# Side-chain requirements of a minibinder for a Microthrixaceae polyketide cyclase/dehydrase

An exposed β-strand edge needs hydrogen-bond partners in a precise geometry, whereas a patch of aromatic rings and prolines needs a nonpolar surface of matching shape. The site examined here, on a polyketide cyclase/dehydrase from Microthrixaceae, presented both side by side, and a 79-residue minibinder had to meet the two demands at once.

Target sequence: MSRIELTVDVKADVASTWGVLADVGHHDRWMEDAVSIRFEGSRRSGEGTIFFAATRVGPFRTTDRMVVTEWVDEQRMAVRHEGAVTGTGVFSLEPRDGGGTTVRWSEQLEFPWWFGGPPAQVLARPFLMWVWRRNLSNLARLVDAGPAV

Starting binder sequence: GKFTKRQLQAEIAVSALIALLEVSAETGEEFDIQDPERILRKLLKYAKSPRAKRATAMFARALKVLKEYGDQEGELELN

The two are predicted to dock like this:
């Protein structure tokens, strides 16, 4: 079982940071591997929101159906992956002493068997961590640029 | 038994990566991982080097075995 957990500290408060994370339709602004996000139905936030995330990493692409399974304003969002790559992603926020926010991003993913399954997950782990570290860095820059920008 | 499944999955991972990376480097082709049969069709069409062709053949054989095994569902044996 392959789980990746990363954190980043941002200067923005929890509410501002959550505003960026809660804007699911624009996650491609900070996720470099996200090509597009398209919603199913009319729901755009909260538990039960369904969207399709088209992603590309190197020569590989996939479009996966995503379901928001947990949504606690300014605290936590959990998303289930229902595509070729399955699993669960969780964002959580904690205020920092002295100001700012810690963003935690946890992903537990399963590769399809025709893509190597668990062994490929192990081999890919350092590269995925590098990609997602960059995504978190982008998130920090976007959030800390503030709503005026 | 279930040790054999993991070896086969590792062989698929290596074979898939070799063929996909070589074909992508040679042609610029990208691969949608949603459908392994579509991946195989593209590899068969575009793999030119002996290494890419061998990797494609290994992928096809492993896919055939795992496709039969996958039809039984719950293909991971270790928890």
């Amino acid at each position: 079982m392959s789980r990746i957990e990363l954190t980043v500290d941002v200067k923005a408060d929890v509410a501002s940071t959550w505003g960026v994370l809660a804007d699911v339709g624009h996650h491609d602004r900070w996720m470099e591997d996200a090509v597009s996000i398209r919603f199913e139905g009319s729901r755009r936030s909260g538990e039960g929101t369904i969207f399709f995330a088209a992603t590309r990493v190197g020569p590989f692409r996939t479009t996966d159906r995503m379901v928001v399974t947990e949504w606690v304003d300014e605290q936590r969002m959990a998303v289930r992956h229902e595509g070729a790559v399955t699993g669960t992603g969780v964002f959580s926020l904690e205020p920092r002493d002295g100001g700012g926010t810690t963003v935690r991003w946890s992903e537990q993913l399963e590769f399809p068997w025709w893509f190597g399954g668990p062994p490929a997950q192990v081999l890919a782990r350092p590269f995925l961590m590098w990609v997602w570290r960059r995504n978190l860095s982008n998130l920090a820059r976007l959030v800390d640029a503030g709503p005026a920008v | 038994g279930k040790f054999t499944k993991r070896q086969l999955q590792a062989e698929i991972a290596v074979s898939a990566l070799i063929a996909l990376l070589e074909v992508s480097a040679e042609t610029g082709e990208e691969f949608d991982i949603q459908d392994p049969e579509r991946i195989l069709r593209k590899l068969l069409k575009y793999a030119k080097s002996p290494r890419a062709k061998r990797a494609t053949a290994m992928f096809a054989r492993a896919l055939k075995v795992l496709k039969e095994y996958g039809d039984q569902e719950g293909e991971l044996e270790l928890n």

All structures and effects described here were predicted computationally, and none was measured in the laboratory.

In the starting model, the binder's first helix extended from target Pro119 and Ala120, past Trp114, to Phe60 and Pro59. The following loop paired with the target backbone at Pro59 and Arg61, while the second and third helices met target Trp114 and Trp113, respectively. Every substitution was made in the binder, and each mutant was compared with the current lead, the best design up to that point.

## The helices and the strand-pairing loop

Leu21Gln replaced a first-helix leucine that had no persistent contact with the target. Incorporating it was not predicted to alter affinity, and the starting design remained the current lead. The glutamine found no lasting partner either, which suggested that polarity at this position mattered little to the interface.

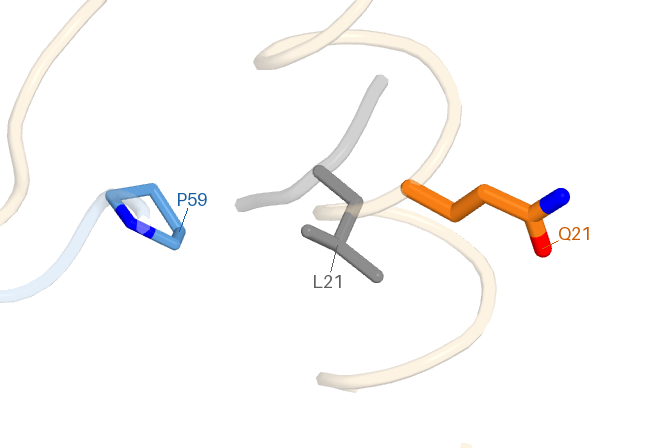
Leu21Gln near target Pro59, with the old side chain in gray, the new one in orange and target residues in blue. Throughout, dashed lines are the polar contacts of just the one model drawn; the discussion ignores those that don't recur across predictions.

Phe59Tyr added a hydroxyl to a third-helix ring that only grazed target Trp114. Under this substitution, the predicted affinity moved upward, and the mutant became the current lead. The tyrosine hydrogen-bonded to the backbone of target Trp114, while binder Ile12 gained packing on target Phe115 and Gly116, and binder Leu63 on Trp114. The new bond probably helped to seat both helices against the aromatic patch.

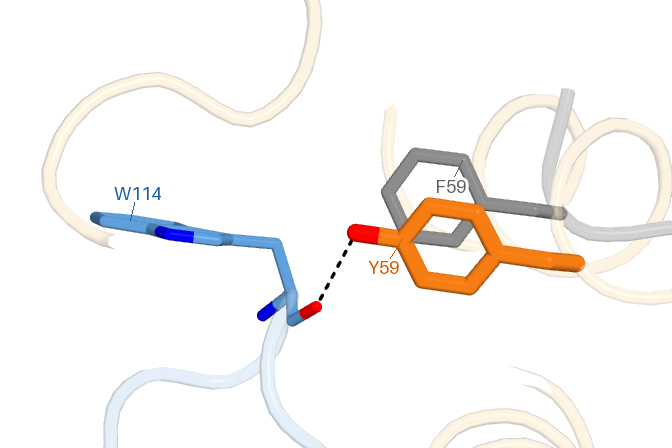
Phe59Tyr in the binder beside target Trp114.

Gln34Asn shortened a loop residue that hydrogen-bonded to target Thr62 and the Thr63 backbone and rested on Ala84. With this change, modelled recognition of the target continued unaltered, so glutamine was kept. Asparagine retained both bonds and exchanged the packing on Ala84 for a hydrogen bond to its backbone, apparently an even trade.

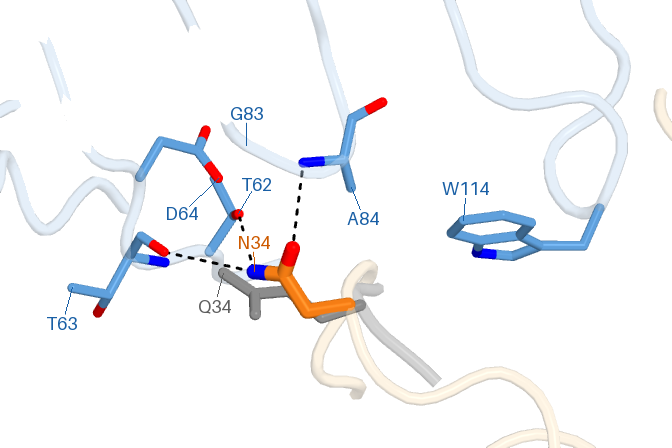
Gln34Asn among target Thr62, Thr63, Asp64 and Ala84.

Ala16Leu enlarged a first-helix residue that made no stable contact with the target. Incorporating leucine was predicted to boost affinity, and it was carried forward. The longer side chain reached target Phe115, although binder Leu21 lost a contact with target Pro59. Covering an aromatic ring with aliphatic carbon removes nonpolar surface from water, which plausibly accounted for the gain.

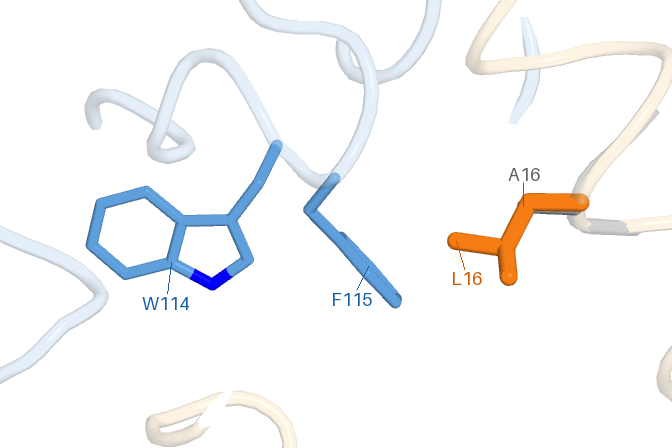
Ala16Leu beside target Trp114 and Phe115.

Gln34Asn was then examined in the Leu16 background, where the glutamine bonded to target Thr62, Asp64 and the Thr63 backbone and lay against Ala84. Under this substitution, the computed affinity did not move, and the current lead stood. Asparagine bonded to Thr62 and the Ala84 backbone instead. Because polar groups must give up water to pair with each other, the lost bonds may have been worth little overall.

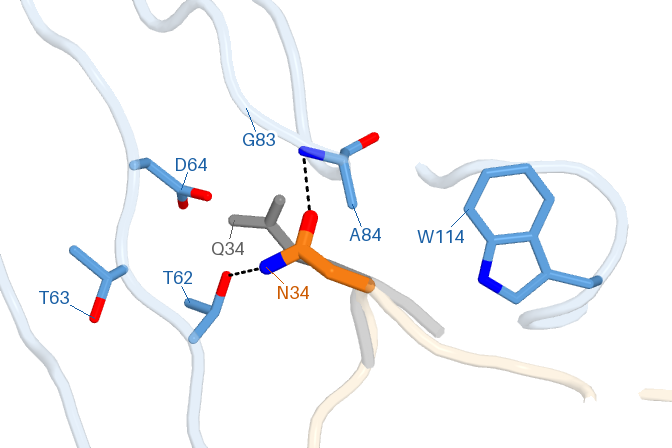
Gln34Asn with target Thr62, Thr63, Asp64, Gly83 and Ala84.

## Around target Pro59, Phe60 and the aromatic patch

Phe31Trp altered a loop residue whose backbone paired with that of target Pro59 and Arg61. With tryptophan in place, recognition was expected to remain much the same, and the substitution was not retained. The pairing survived and the indole lay against target Pro59 and Phe60, but among other shifts binder Ile33 lost a hydrogen bond to target Trp114. Gains and losses may have cancelled.

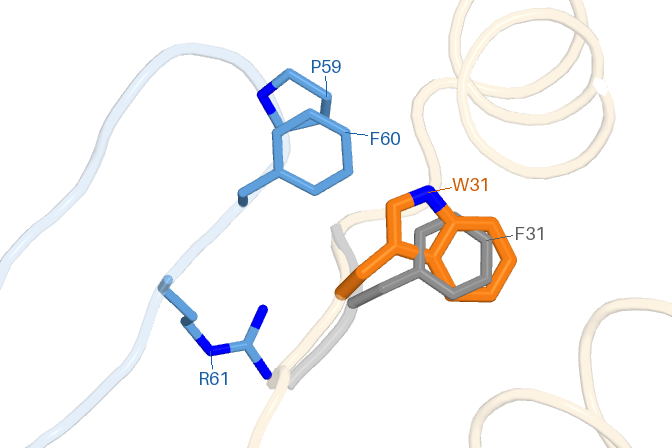
Phe31Trp alongside target Pro59, Phe60 and Arg61.

Ser24Phe placed a ring where a first-helix serine touched target Pro59. Incorporating it left the predicted affinity unchanged, and serine stayed. Phenylalanine met the same proline and nothing further, so its added surface presumably went largely unused.

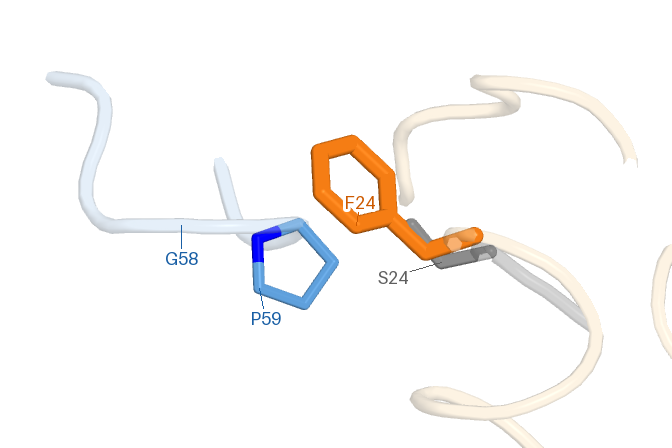
Ser24Phe near target Gly58 and Pro59.

Ile12Met exchanged a branched first-helix side chain, which lay across target Trp114, Phe115 and Gly116, for a flexible one. Under this substitution, the modelled affinity held level, and isoleucine was kept. Methionine preserved the contacts with Trp114 and Gly116 but not Phe115, suggesting some latitude in the shape of the nonpolar group.

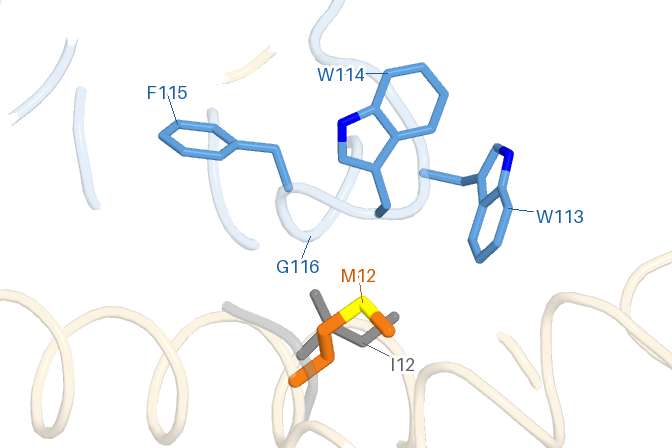
Ile12Met facing target Trp113, Trp114, Phe115 and Gly116.

Leu20Val trimmed a first-helix residue that rested on target Phe60. With this substitution, recognition was predicted to improve, and the mutant became the current lead. Valine touched both Pro59 and Phe60 of the target, and binder Leu16 now also reached Phe60, although binder Gln34 lost its packing on target Ala84. The shorter side chain may have let the helix settle more closely, despite valine's lower helical propensity.

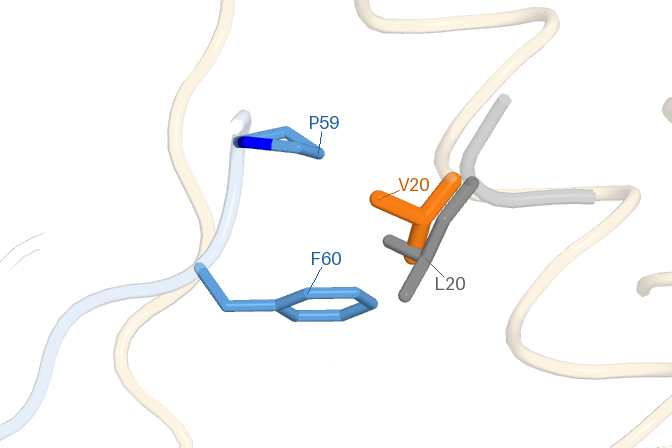
Leu20Val beside target Pro59 and Phe60.

## The target's tryptophan pair and strand edge

Leu63Tyr changed a third-helix residue that lay against target Trp113 and Trp114. Incorporating tyrosine was not expected to alter affinity, and the current lead kept leucine. The ring met the same two tryptophans, so aromatic and aliphatic side chains appeared to cover them about equally well.

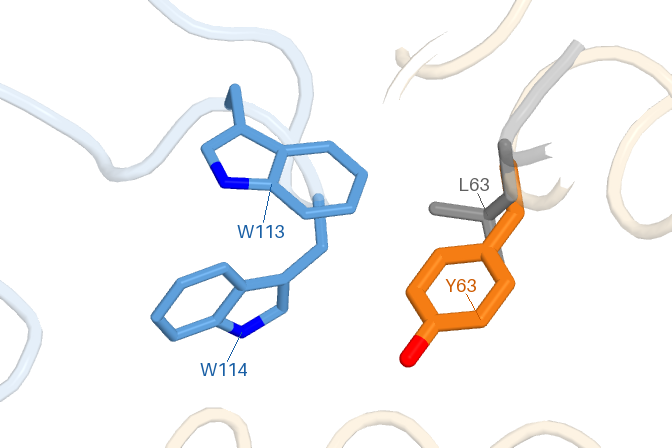
Leu63Tyr in the binder beside target Trp113 and Trp114.

Ile39Met replaced a second-helix residue in only glancing contact with target Trp114. Under this substitution, the computed affinity stayed where it was, as did the current lead. Methionine likewise only brushed the indole, probably too lightly to contribute much.

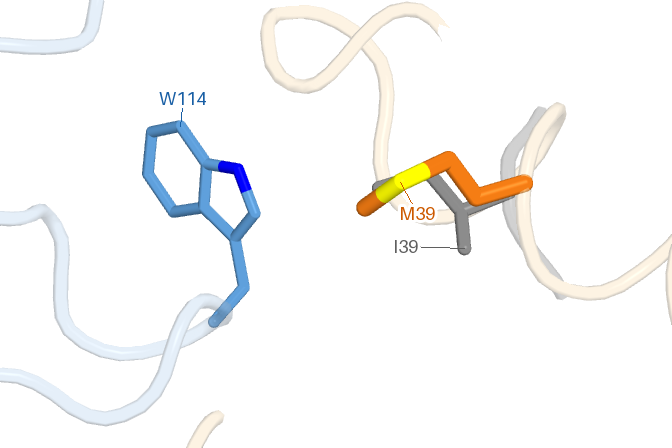
Ile39Met near target Trp114.

Phe31Leu/Tyr59Met/Lys67Ile combined substitutions in the loop and third helix. Binder Phe31 paired with the target backbone at Pro59 and Arg61, binder Tyr59 bonded to the backbone of target Trp114, and binder Lys67 leaned on target Trp113. With all three made, predicted recognition deteriorated sharply, and the mutant was set aside.

Leu31 kept the pairing and touched target Phe60, and Ile67 still met Trp113, but Met59 lost the hydrogen bond and scarcely reached Trp114. Binder Ile12, Ser24 and Ile33 also each shed a contact, while Ile39 gained packing on Trp114. Loss of the hydroxyl was a plausible contributor, given the Phe59Tyr result, but the three effects were not separated.

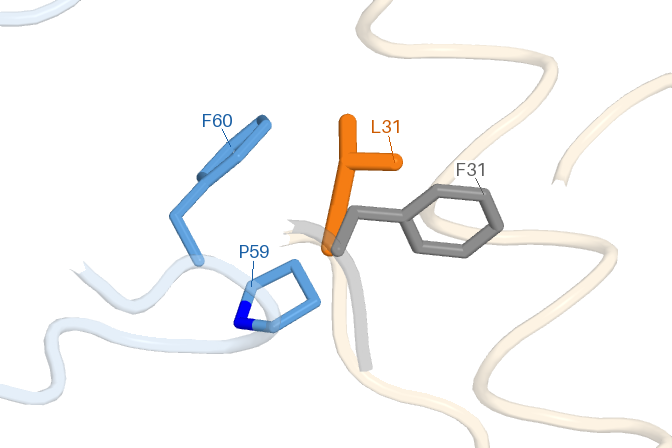
The Phe31Leu substitution beside target Pro59 and Phe60.

## The first helix and its neighbours

Leu16Trp/Val20Tyr/Pro36Ile enlarged three binder residues. The leucine had covered target Phe60 and Phe115, the valine Pro59 and Phe60, and the second-helix proline Trp114. Incorporating the set was predicted to reduce affinity greatly, and the current lead was retained. The mutant could not be placed reliably on the target, so its contacts were unknown. Two large rings may have overcrowded the space around target Phe60, although removing the proline could also have disturbed the adjoining loop.

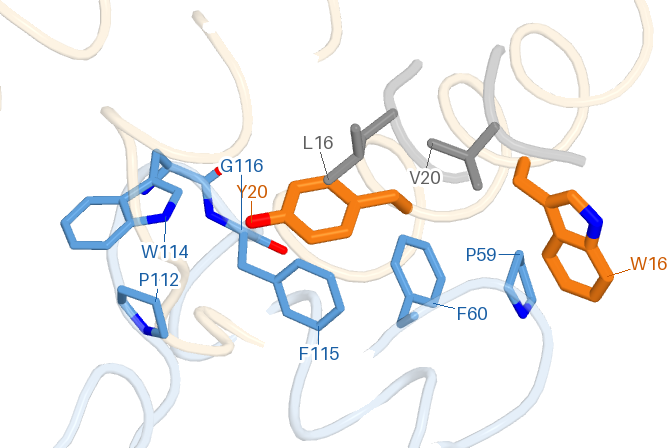
Leu16Trp and Val20Tyr, with the mutant superimposed on the current lead's pose, near target Pro59, Phe60, Trp114 and Phe115.

Arg6Lys conserved the charge of a first-helix residue that lay against target Pro119. Under this substitution, the predicted affinity did not shift, and arginine stayed. Lysine made only marginal contact with the proline, which implied that this peripheral packing contributed little.

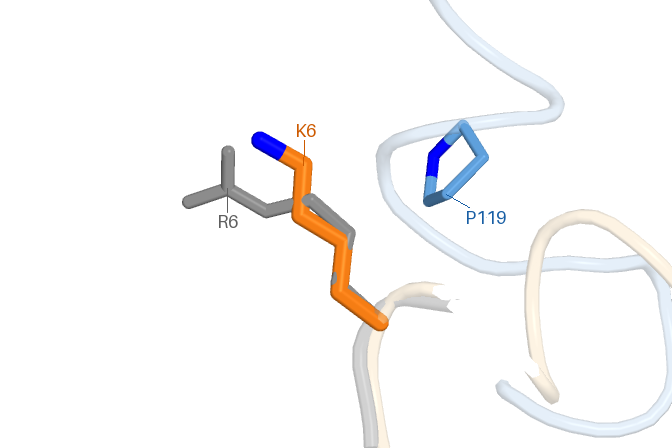
Arg6Lys near target Pro119.

Ile12Val/Asp32Gly/Leu66Arg involved three parts of the binder. The isoleucine had spanned target Trp114, Phe115 and Gly116, the loop aspartate had formed a salt bridge with target Arg61, and the third-helix leucine had covered target Trp113. With these substitutions, modelled recognition deteriorated severely, and none was kept. No dependable bound arrangement emerged. Reduced packing, a more flexible loop without its salt bridge, and a charge at a nonpolar contact were all possible causes, and none could be singled out.

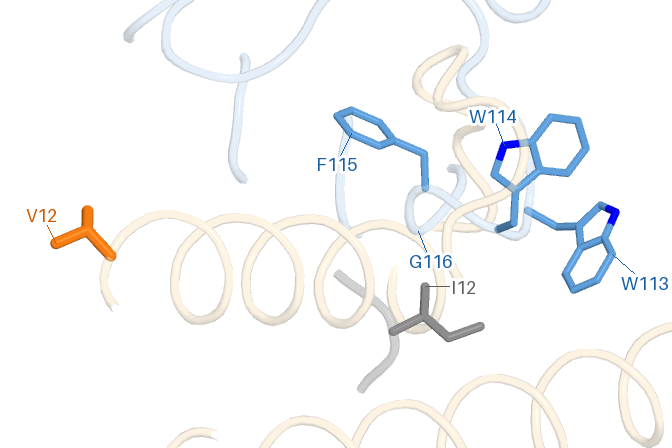
Ile12Val, with the mutant overlaid on the current lead's pose, near target Trp113, Trp114, Phe115 and Gly116.

Glu11Ile/Ile39Met/Leu63Tyr changed one residue in each helix. The glutamate had no consistent target contact, the isoleucine skimmed target Trp114, and the leucine rested on Trp113 and Trp114. Incorporating the three was predicted to boost affinity, and the mutant became the current lead. Each new side chain had the same relation to the target as its predecessor, so the contacts did not explain the gain. Ile39Met and Leu63Tyr had each been neutral alone, which pointed to Glu11Ile or to a combined effect, but Glu11Ile was never examined separately.

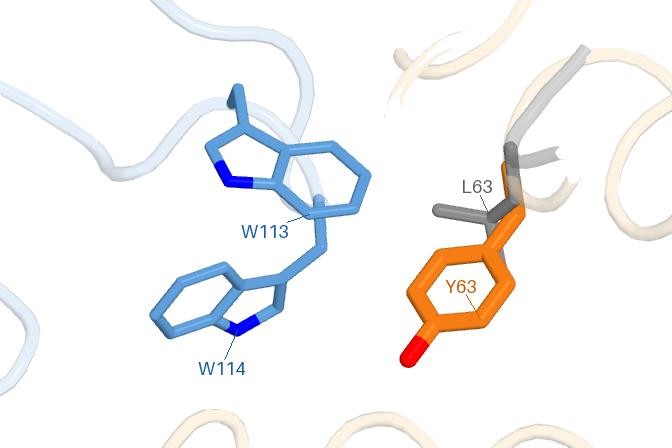
The Leu63Tyr substitution of the triple mutant beside target Trp113 and Trp114.

## What the site favored in a binder

This mutant was the best design overall, with a predicted affinity far above that of the starting binder. It carried Glu11Ile/Ala16Leu/Leu20Val/Ile39Met/Phe59Tyr/Leu63Tyr, and its interface was modelled with confidence.

Final binder sequence: GKFTKRQLQAIIAVSLLIAVLEVSAETGEEFDIQDPERMLRKLLKYAKSPRAKRATAMYARAYKVLKEYGDQEGELELN

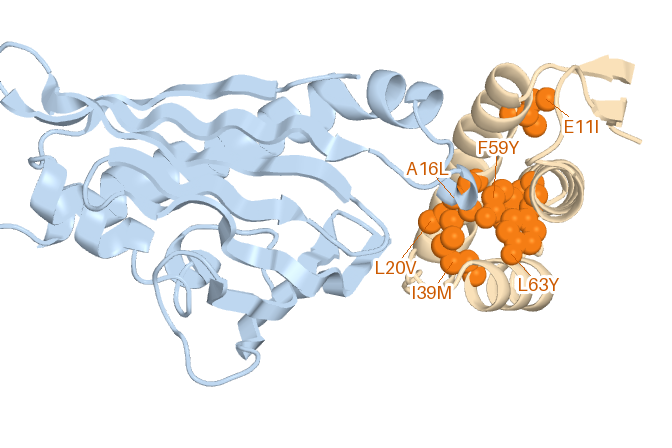
The final complex, with the target in pale blue, the binder in pale orange and side chains that differ from the start as orange spheres.

The predictions favored a first helix with aliphatic side chains of well-matched size: isoleucine or methionine at binder position 12 against target Trp114, leucine at 16 on target Phe60 and Phe115, and valine at 20 on target Pro59 and Phe60. In the third helix they favored tyrosine at 59, whose hydroxyl could bond to the backbone of target Trp114. Binder Pro36, Leu66, Lys67 and a leucine or tyrosine at 63 covered the target's tryptophan pair, while binder Ile11, Met39 and Tyr63 showed a benefit only as a group.

Along the strand edge, the favored design paired binder residues 31 and 33 with the target backbone, set Ile33 against target Phe60 and Phe115, and presented Glu30 and Asp32 to the target's arginines. Either amide side chain served at binder position 34. Extra bulk at 24 or 31 brought no predicted benefit. The models argued most strongly against combinations that placed large rings at 16 and 20 while removing Pro36, that included the loss of Tyr59, or that joined a smaller residue at 12 with glycine at 32 and arginine at 66, although each penalty belonged to a whole set of substitutions.